User: How does a binder cover a site where greasy side chains lie among charged ones? The target is an ABC transporter ATP-binding protein from Clostridia, and the design is a 63-residue minibinder.

Target sequence: MALTLNHIFLAYGDKPVLEDISCVFPERGCVLLPGPSGCGKTTLLRLVAGLVAPDRGEVTGGGEVSFAFQEYRLFPSLTAAENIAVAASGQKKHLTDAEAMLLSLGFTKKETALYPAALSGGMKQRVSLARAFLRRAPILLLDEPFKELDAALIETVIRKIRKESEERLVILSAHSDAQAKILDAQVLPFFEK

Starting binder: MMQEKLKELLKEVIEEITGRPPRMSDEEIEEFIEDFRDNGMSDERIEERLREALRELRERRRR

Predicted complex (target, then binder):
């Protein structure tokens, strides 16, 4: 069943965040949610993931997600590669695939074996992205995936998103729709002013 | 109980992947289980994934 939002309303206290949001998502492809920080993009992603319930309306269809949250959510007792490999349980080449993904995101071989305490904020973000790419789920959710990346890494991540969108639904948030054309993304401008 | 079963399976998976006993606290293991749940997995689905991972990891070692 295609992921569908039907007349979604959600407020935090008396601050409305989602106001009558309706959408039918494709079963695979790329969808971009542009808008400024704090406008409701993360709330919509959390709604799709089932982490928050709407006040009114319903979410139907969808399934399991792989979610790259804005916070790192790295486990301090595991290395960068181990964080990814454990989260992607069910793949045959657990550490090998995790290391390869991190290398493609600009890590050195030695850096893949660092623990989170030794990683910069930008490195932690790339571990979180690598983990999300390798975790198998019908829906991939990426919250601000380009925020701290240089141009070469943005190009790499775009290529990975395009590949993933051939197999599953990818929903990403960003400040603008600048990457929409190269992503071949459907733009949903619910949060633009 | 299902929660203790999931923790036990996860510890086994971590040991197979890392090659060492897990040094994670119970709280860290529980947070990892919660991360699976936050990605929309039921407890039964998590168990299925962890058991599959163990079978695959152990089959590779027998090669």

Model: It has to bury nonpolar surface without stranding charges. All structures and binding effects here are computed, not measured. Each step edits the parent sequence, the best binder so far; contact partners are the target's residues.

User: What happens with aspartate 38 to valine, in helix 2?

Model: Asp38 lies against Leu51 and Phe69 and forms a salt bridge with Arg73. Computed binding goes down sharply. Valine keeps both nonpolar contacts, so the lost charge pair is the likely cause.

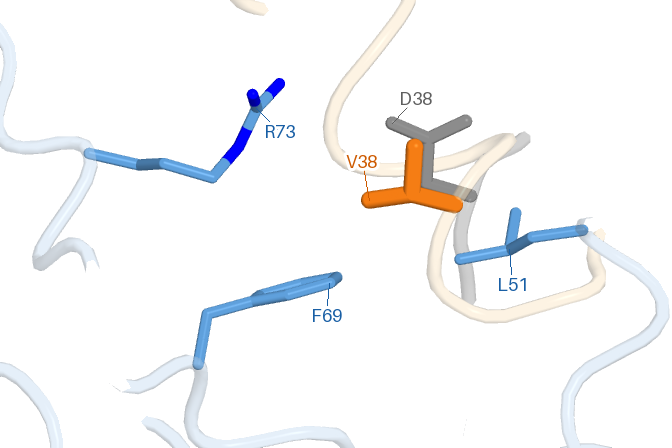
Aspartate 38 (gray) to valine (orange), with target Leu51, Phe69 and Arg73 (blue). These views use one predicted model apiece and draw its polar contacts as dashes; only those that persist from model to model count as bonds in the text.

User: And arginine 60 to valine, in helix 3?

Model: Arg60 hydrogen-bonds to the Lys92 backbone. The edit is predicted to be neutral and is not kept. Valine makes no lasting contact, suggesting that bond contributes little.

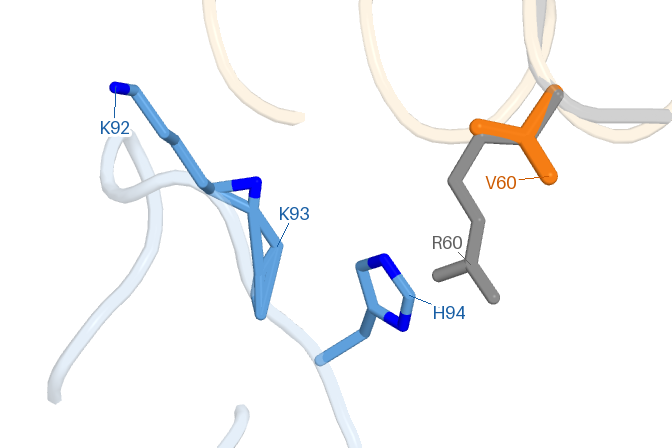
Arginine 60 to valine, near target Lys92, Lys93 and His94.

User: What about arginine 45 to lysine with alanine 53 to leucine?

Model: In helix 3, Arg45 pairs with Glu64, and Ala53 rests on Ser89. This design underperforms badly in silico. Lysine retains the salt bridge, while leucine meets His94 instead. Its bulk may shift the binder, but neither edit is tested alone.

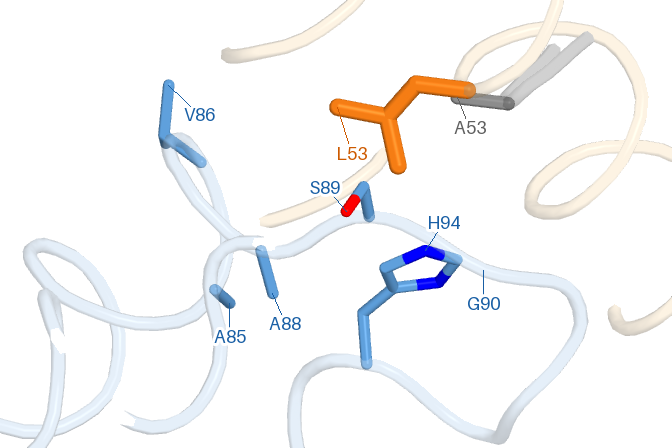
Alanine 53 to leucine, near target Ser89 and His94.

User: Valine 13 to isoleucine with arginine 49 to glutamate?

Model: Val13, in helix 1, grazes Ser89; Arg49, in helix 3, pairs with Glu64. The result is expected to be a far weaker binder. No reliable bound arrangement emerges, so contacts cannot explain why.

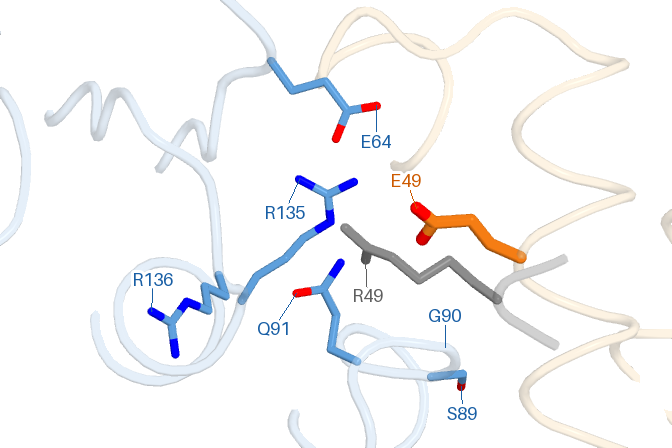
Arginine 49 to glutamate, with target Glu64 and Arg135.

User: How does leucine 10 to phenylalanine fare?

Model: Leu10, in helix 1, only brushes Val86. The variant is predicted to bind much more weakly. The ring settles against Val86, but binder Phe32 loses Ala87, perhaps because the added volume disturbs the helical bundle.

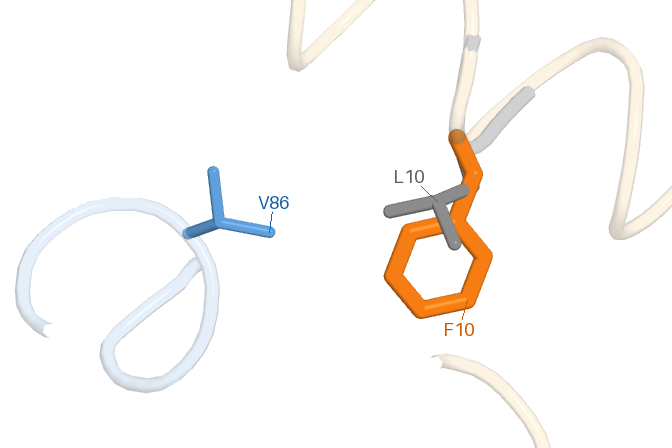
Leucine 10 to phenylalanine, beside target Val86.

User: Glycine 40 to asparagine with leucine 57 to histidine?

Model: Gly40, in a loop, skims Glu64, and Leu57, in helix 3, touches His94. Computed binding is about unchanged, so the parent sequence stays. Asn40 reaches Ala49 and hydrogen-bonds to the Gly63 backbone, while His57 keeps His94. Added contacts need not help, possibly because polar groups must shed water to make them.

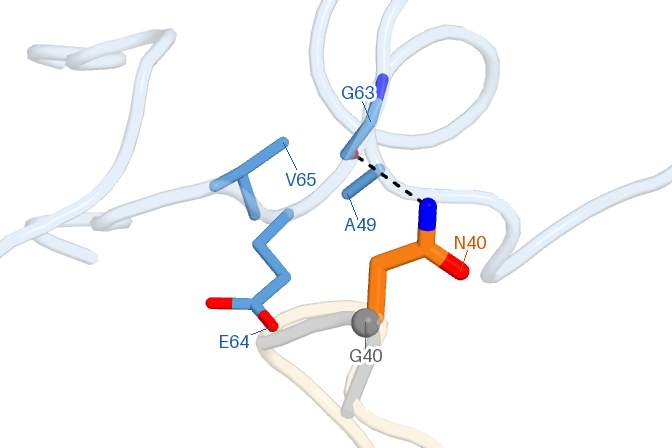
Glycine 40 to asparagine, near target Ala49, Gly63 and Glu64.

User: Phenylalanine 32 to methionine with glutamate 56 to asparagine?

Model: Phe32, in helix 2, contacts Phe75, Leu78, Val86 and Ala87; Glu56, in helix 3, leans on Lys92. The pair outperforms the parent sequence in silico, and both edits carry forward. Met32 keeps Phe75 and Leu78, and Asn56 adds a hydrogen bond to the Gly90 backbone. Either a more flexible fit or the new bond could be responsible.

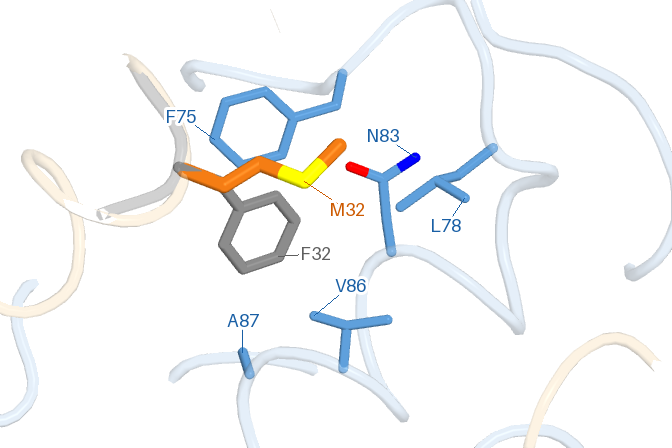
Phenylalanine 32 to methionine, with target Phe75, Leu78, Val86 and Ala87.

User: What of valine 13 to threonine with methionine 32 to tyrosine?

Model: Val13 hardly reaches Ser89, while Met32 sits on Phe75 and Leu78. Together the edits are predicted to be strongly deleterious. Those contacts persist, but binder Glu28 loses its packing against Phe75 and Ser77. Tyrosine may crowd it, or threonine may destabilize helix 1.

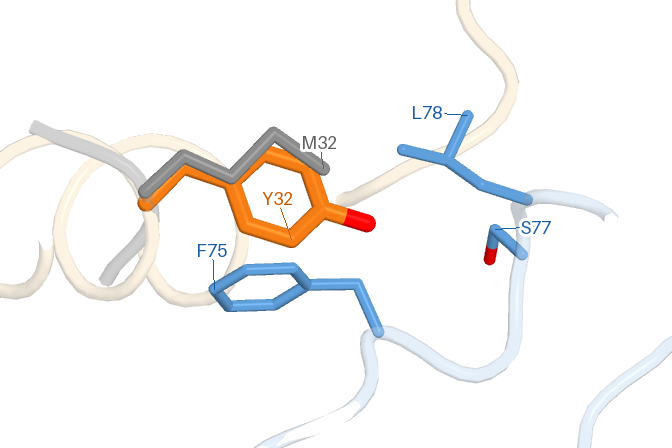
Methionine 32 to tyrosine, with target Phe75, Ser77 and Leu78.

User: Leucine 10 to tryptophan with alanine 53 to threonine?

Model: Leu10 lightly touches Val86, and Ala53 meets Ser89. Computed binding drops steeply. Trp10 presses on Val86, while Thr53 touches His94 and bonds to the Gly90 backbone. As in earlier steps, these positions may lack room for larger residues, though the two effects cannot be separated.

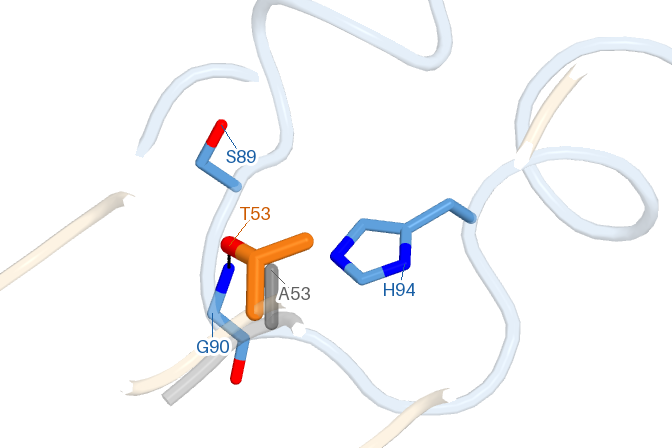
Alanine 53 to threonine, near target Ser89, Gly90 and His94.

User: And asparagine 39 to histidine, in helix 2?

Model: Asn39 hydrogen-bonds to Arg135 and the Phe67 backbone, and its own backbone bonds to that of Val65. The variant is predicted to bind more tightly and becomes the parent sequence. Histidine gives up the Phe67 bond, keeps the others and lies against Ser66 and Phe67. Broader coverage of this target strand probably helps.

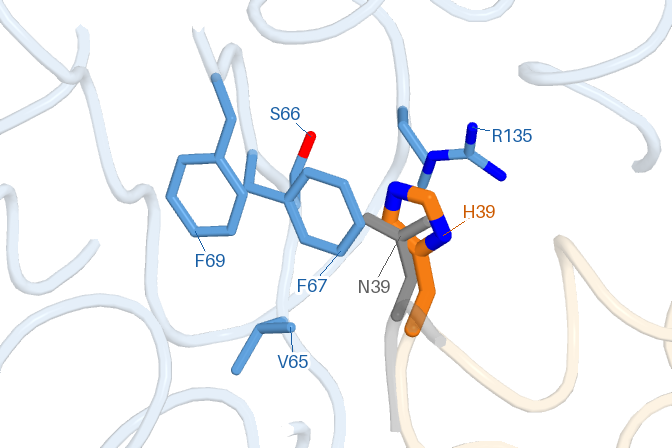
Asparagine 39 to histidine, with target Val65, Ser66, Phe67 and Arg135.

User: Aspartate 35 to leucine, one helical turn away?

Model: Asp35 forms salt bridges with Arg73 and Arg135 and touches Phe75. A much weaker binder is expected. Leucine contacts Arg73 and Phe75, but both bridges vanish, as does the bond from binder His39 to Arg135. The packing apparently cannot repay those polar losses.

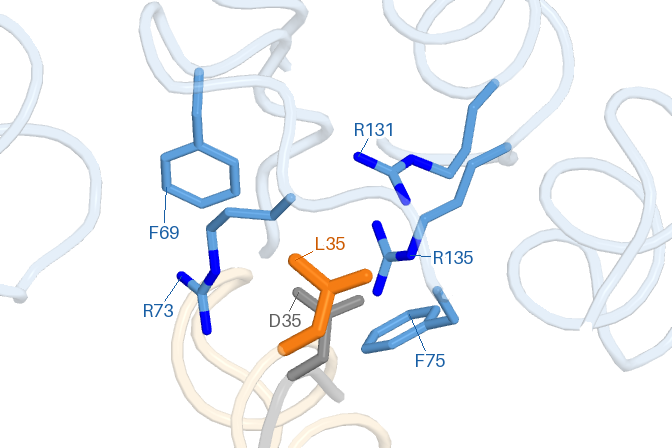
Aspartate 35 to leucine, with target Arg73, Phe75 and Arg135.

User: Leucine 50 to glutamine with asparagine 56 to threonine?

Model: In helix 3, Leu50 grazes Ser89 and Asn56 bonds to the Gly90 backbone. This step is predicted to be neutral, and neither edit stays. Gln50 gains a hydrogen bond to Ser89, while Thr56 loses the Gly90 bond and rests on Lys92, plausibly an even trade.

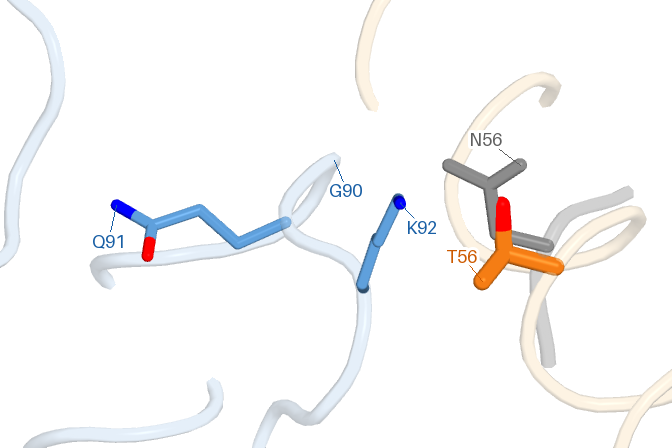
Asparagine 56 to threonine, near target Gly90, Gln91 and Lys92.

User: What does histidine 39 to phenylalanine do?

Model: His39 covers Val65, Ser66 and Phe67 and hydrogen-bonds to Arg135. Computed binding falls a long way. Phenylalanine keeps the Val65 backbone bond and touches Phe67 and Arg135, but its ring lacks histidine's bonding nitrogens. Binder Asp35 also loses its bridge to Arg135, suggesting a disrupted polar network.

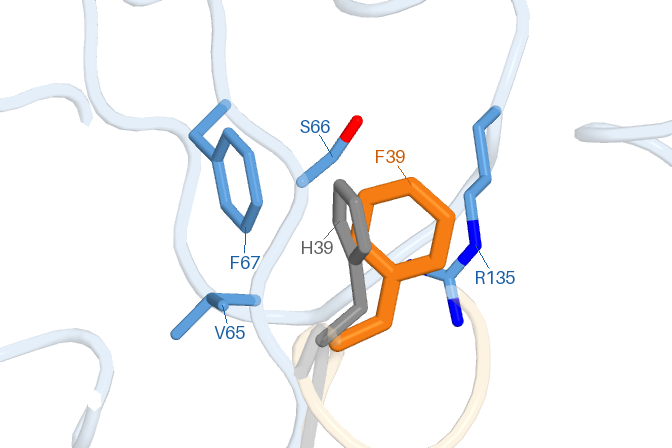
Histidine 39 to phenylalanine, with target Val65, Phe67 and Arg135.

User: And aspartate 35 to leucine with histidine 39 to phenylalanine?

Model: Asp35 pairs with Arg73 and Arg135, while His39 lines the strand and bonds to Arg135. The combination is predicted to bind more tightly and is kept, although each edit alone underperforms badly in silico. Leu35 now reaches Phe67 as well as Arg73 and Phe75, and Phe39 covers Ser66, Phe67 and Arg135. These neighbors seem to work as either a polar network or a continuous nonpolar patch, with a mixed pair completing neither.

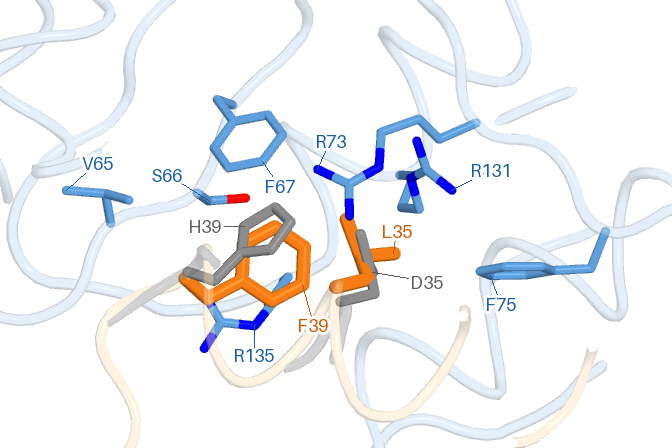
Aspartate 35 to leucine and histidine 39 to phenylalanine, with target Phe67, Arg73, Phe75 and Arg135.

User: What about arginine 49 to glutamate by itself?

Model: Arg49 pairs with Glu64 and touches Gly90 and Gln91, but sits near the positive Arg135. Computed binding holds roughly level, so arginine stays. Glutamate keeps Gly90 and bridges to Arg135 instead, probably a comparable exchange. The earlier loss involving this edit may therefore reflect binder Ile13 or the different parent sequence.

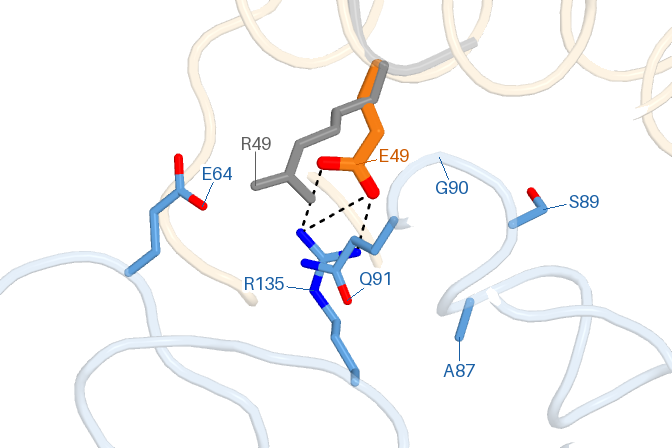
Arginine 49 to glutamate, near target Glu64, Gly90 and Arg135.

User: Which design is best overall?

Model: The one carrying Met32, Leu35, Phe39 and Asn56, which is expected to be a far stronger binder than the starting design.

Final binder: MMQEKLKELLKEVIEEITGRPPRMSDEEIEEMIELFRDFGMSDERIEERLREALRNLRERRRR

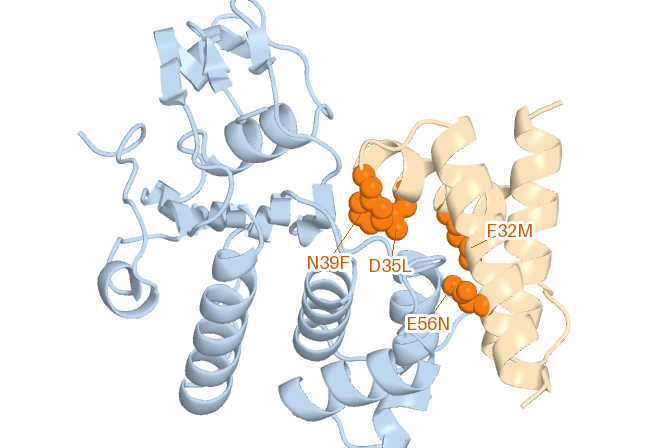
The final complex, with the target pale blue, the binder pale orange and side chains that differ from the start as orange spheres.

User: What does this target want from a binder?

Model: The predictions favor a nonpolar face on binder helix 2: Met32 against Phe75 and Leu78, Phe36 against Val86 and Ala87, and Leu35 with Phe39 around Phe67. Met32 shares its credit with Asn56. Polar binder residues border that face: Asp38 pairs with Arg73, Glu28 bonds to Ser77, Arg20 pairs with Glu82, and Arg45 with Glu64. Of these four, only Asp38 is tested alone. Binder position 49 accepts either charge in the final design, and position 60 appears tolerant.

The predictions disfavor trading binder Asp38 for valine, placing aromatic rings at position 10, and mixing polar with nonpolar residues at 35 and 39. Tyrosine at 32 and larger residues at 53 are also suspect, though that evidence comes only from paired edits.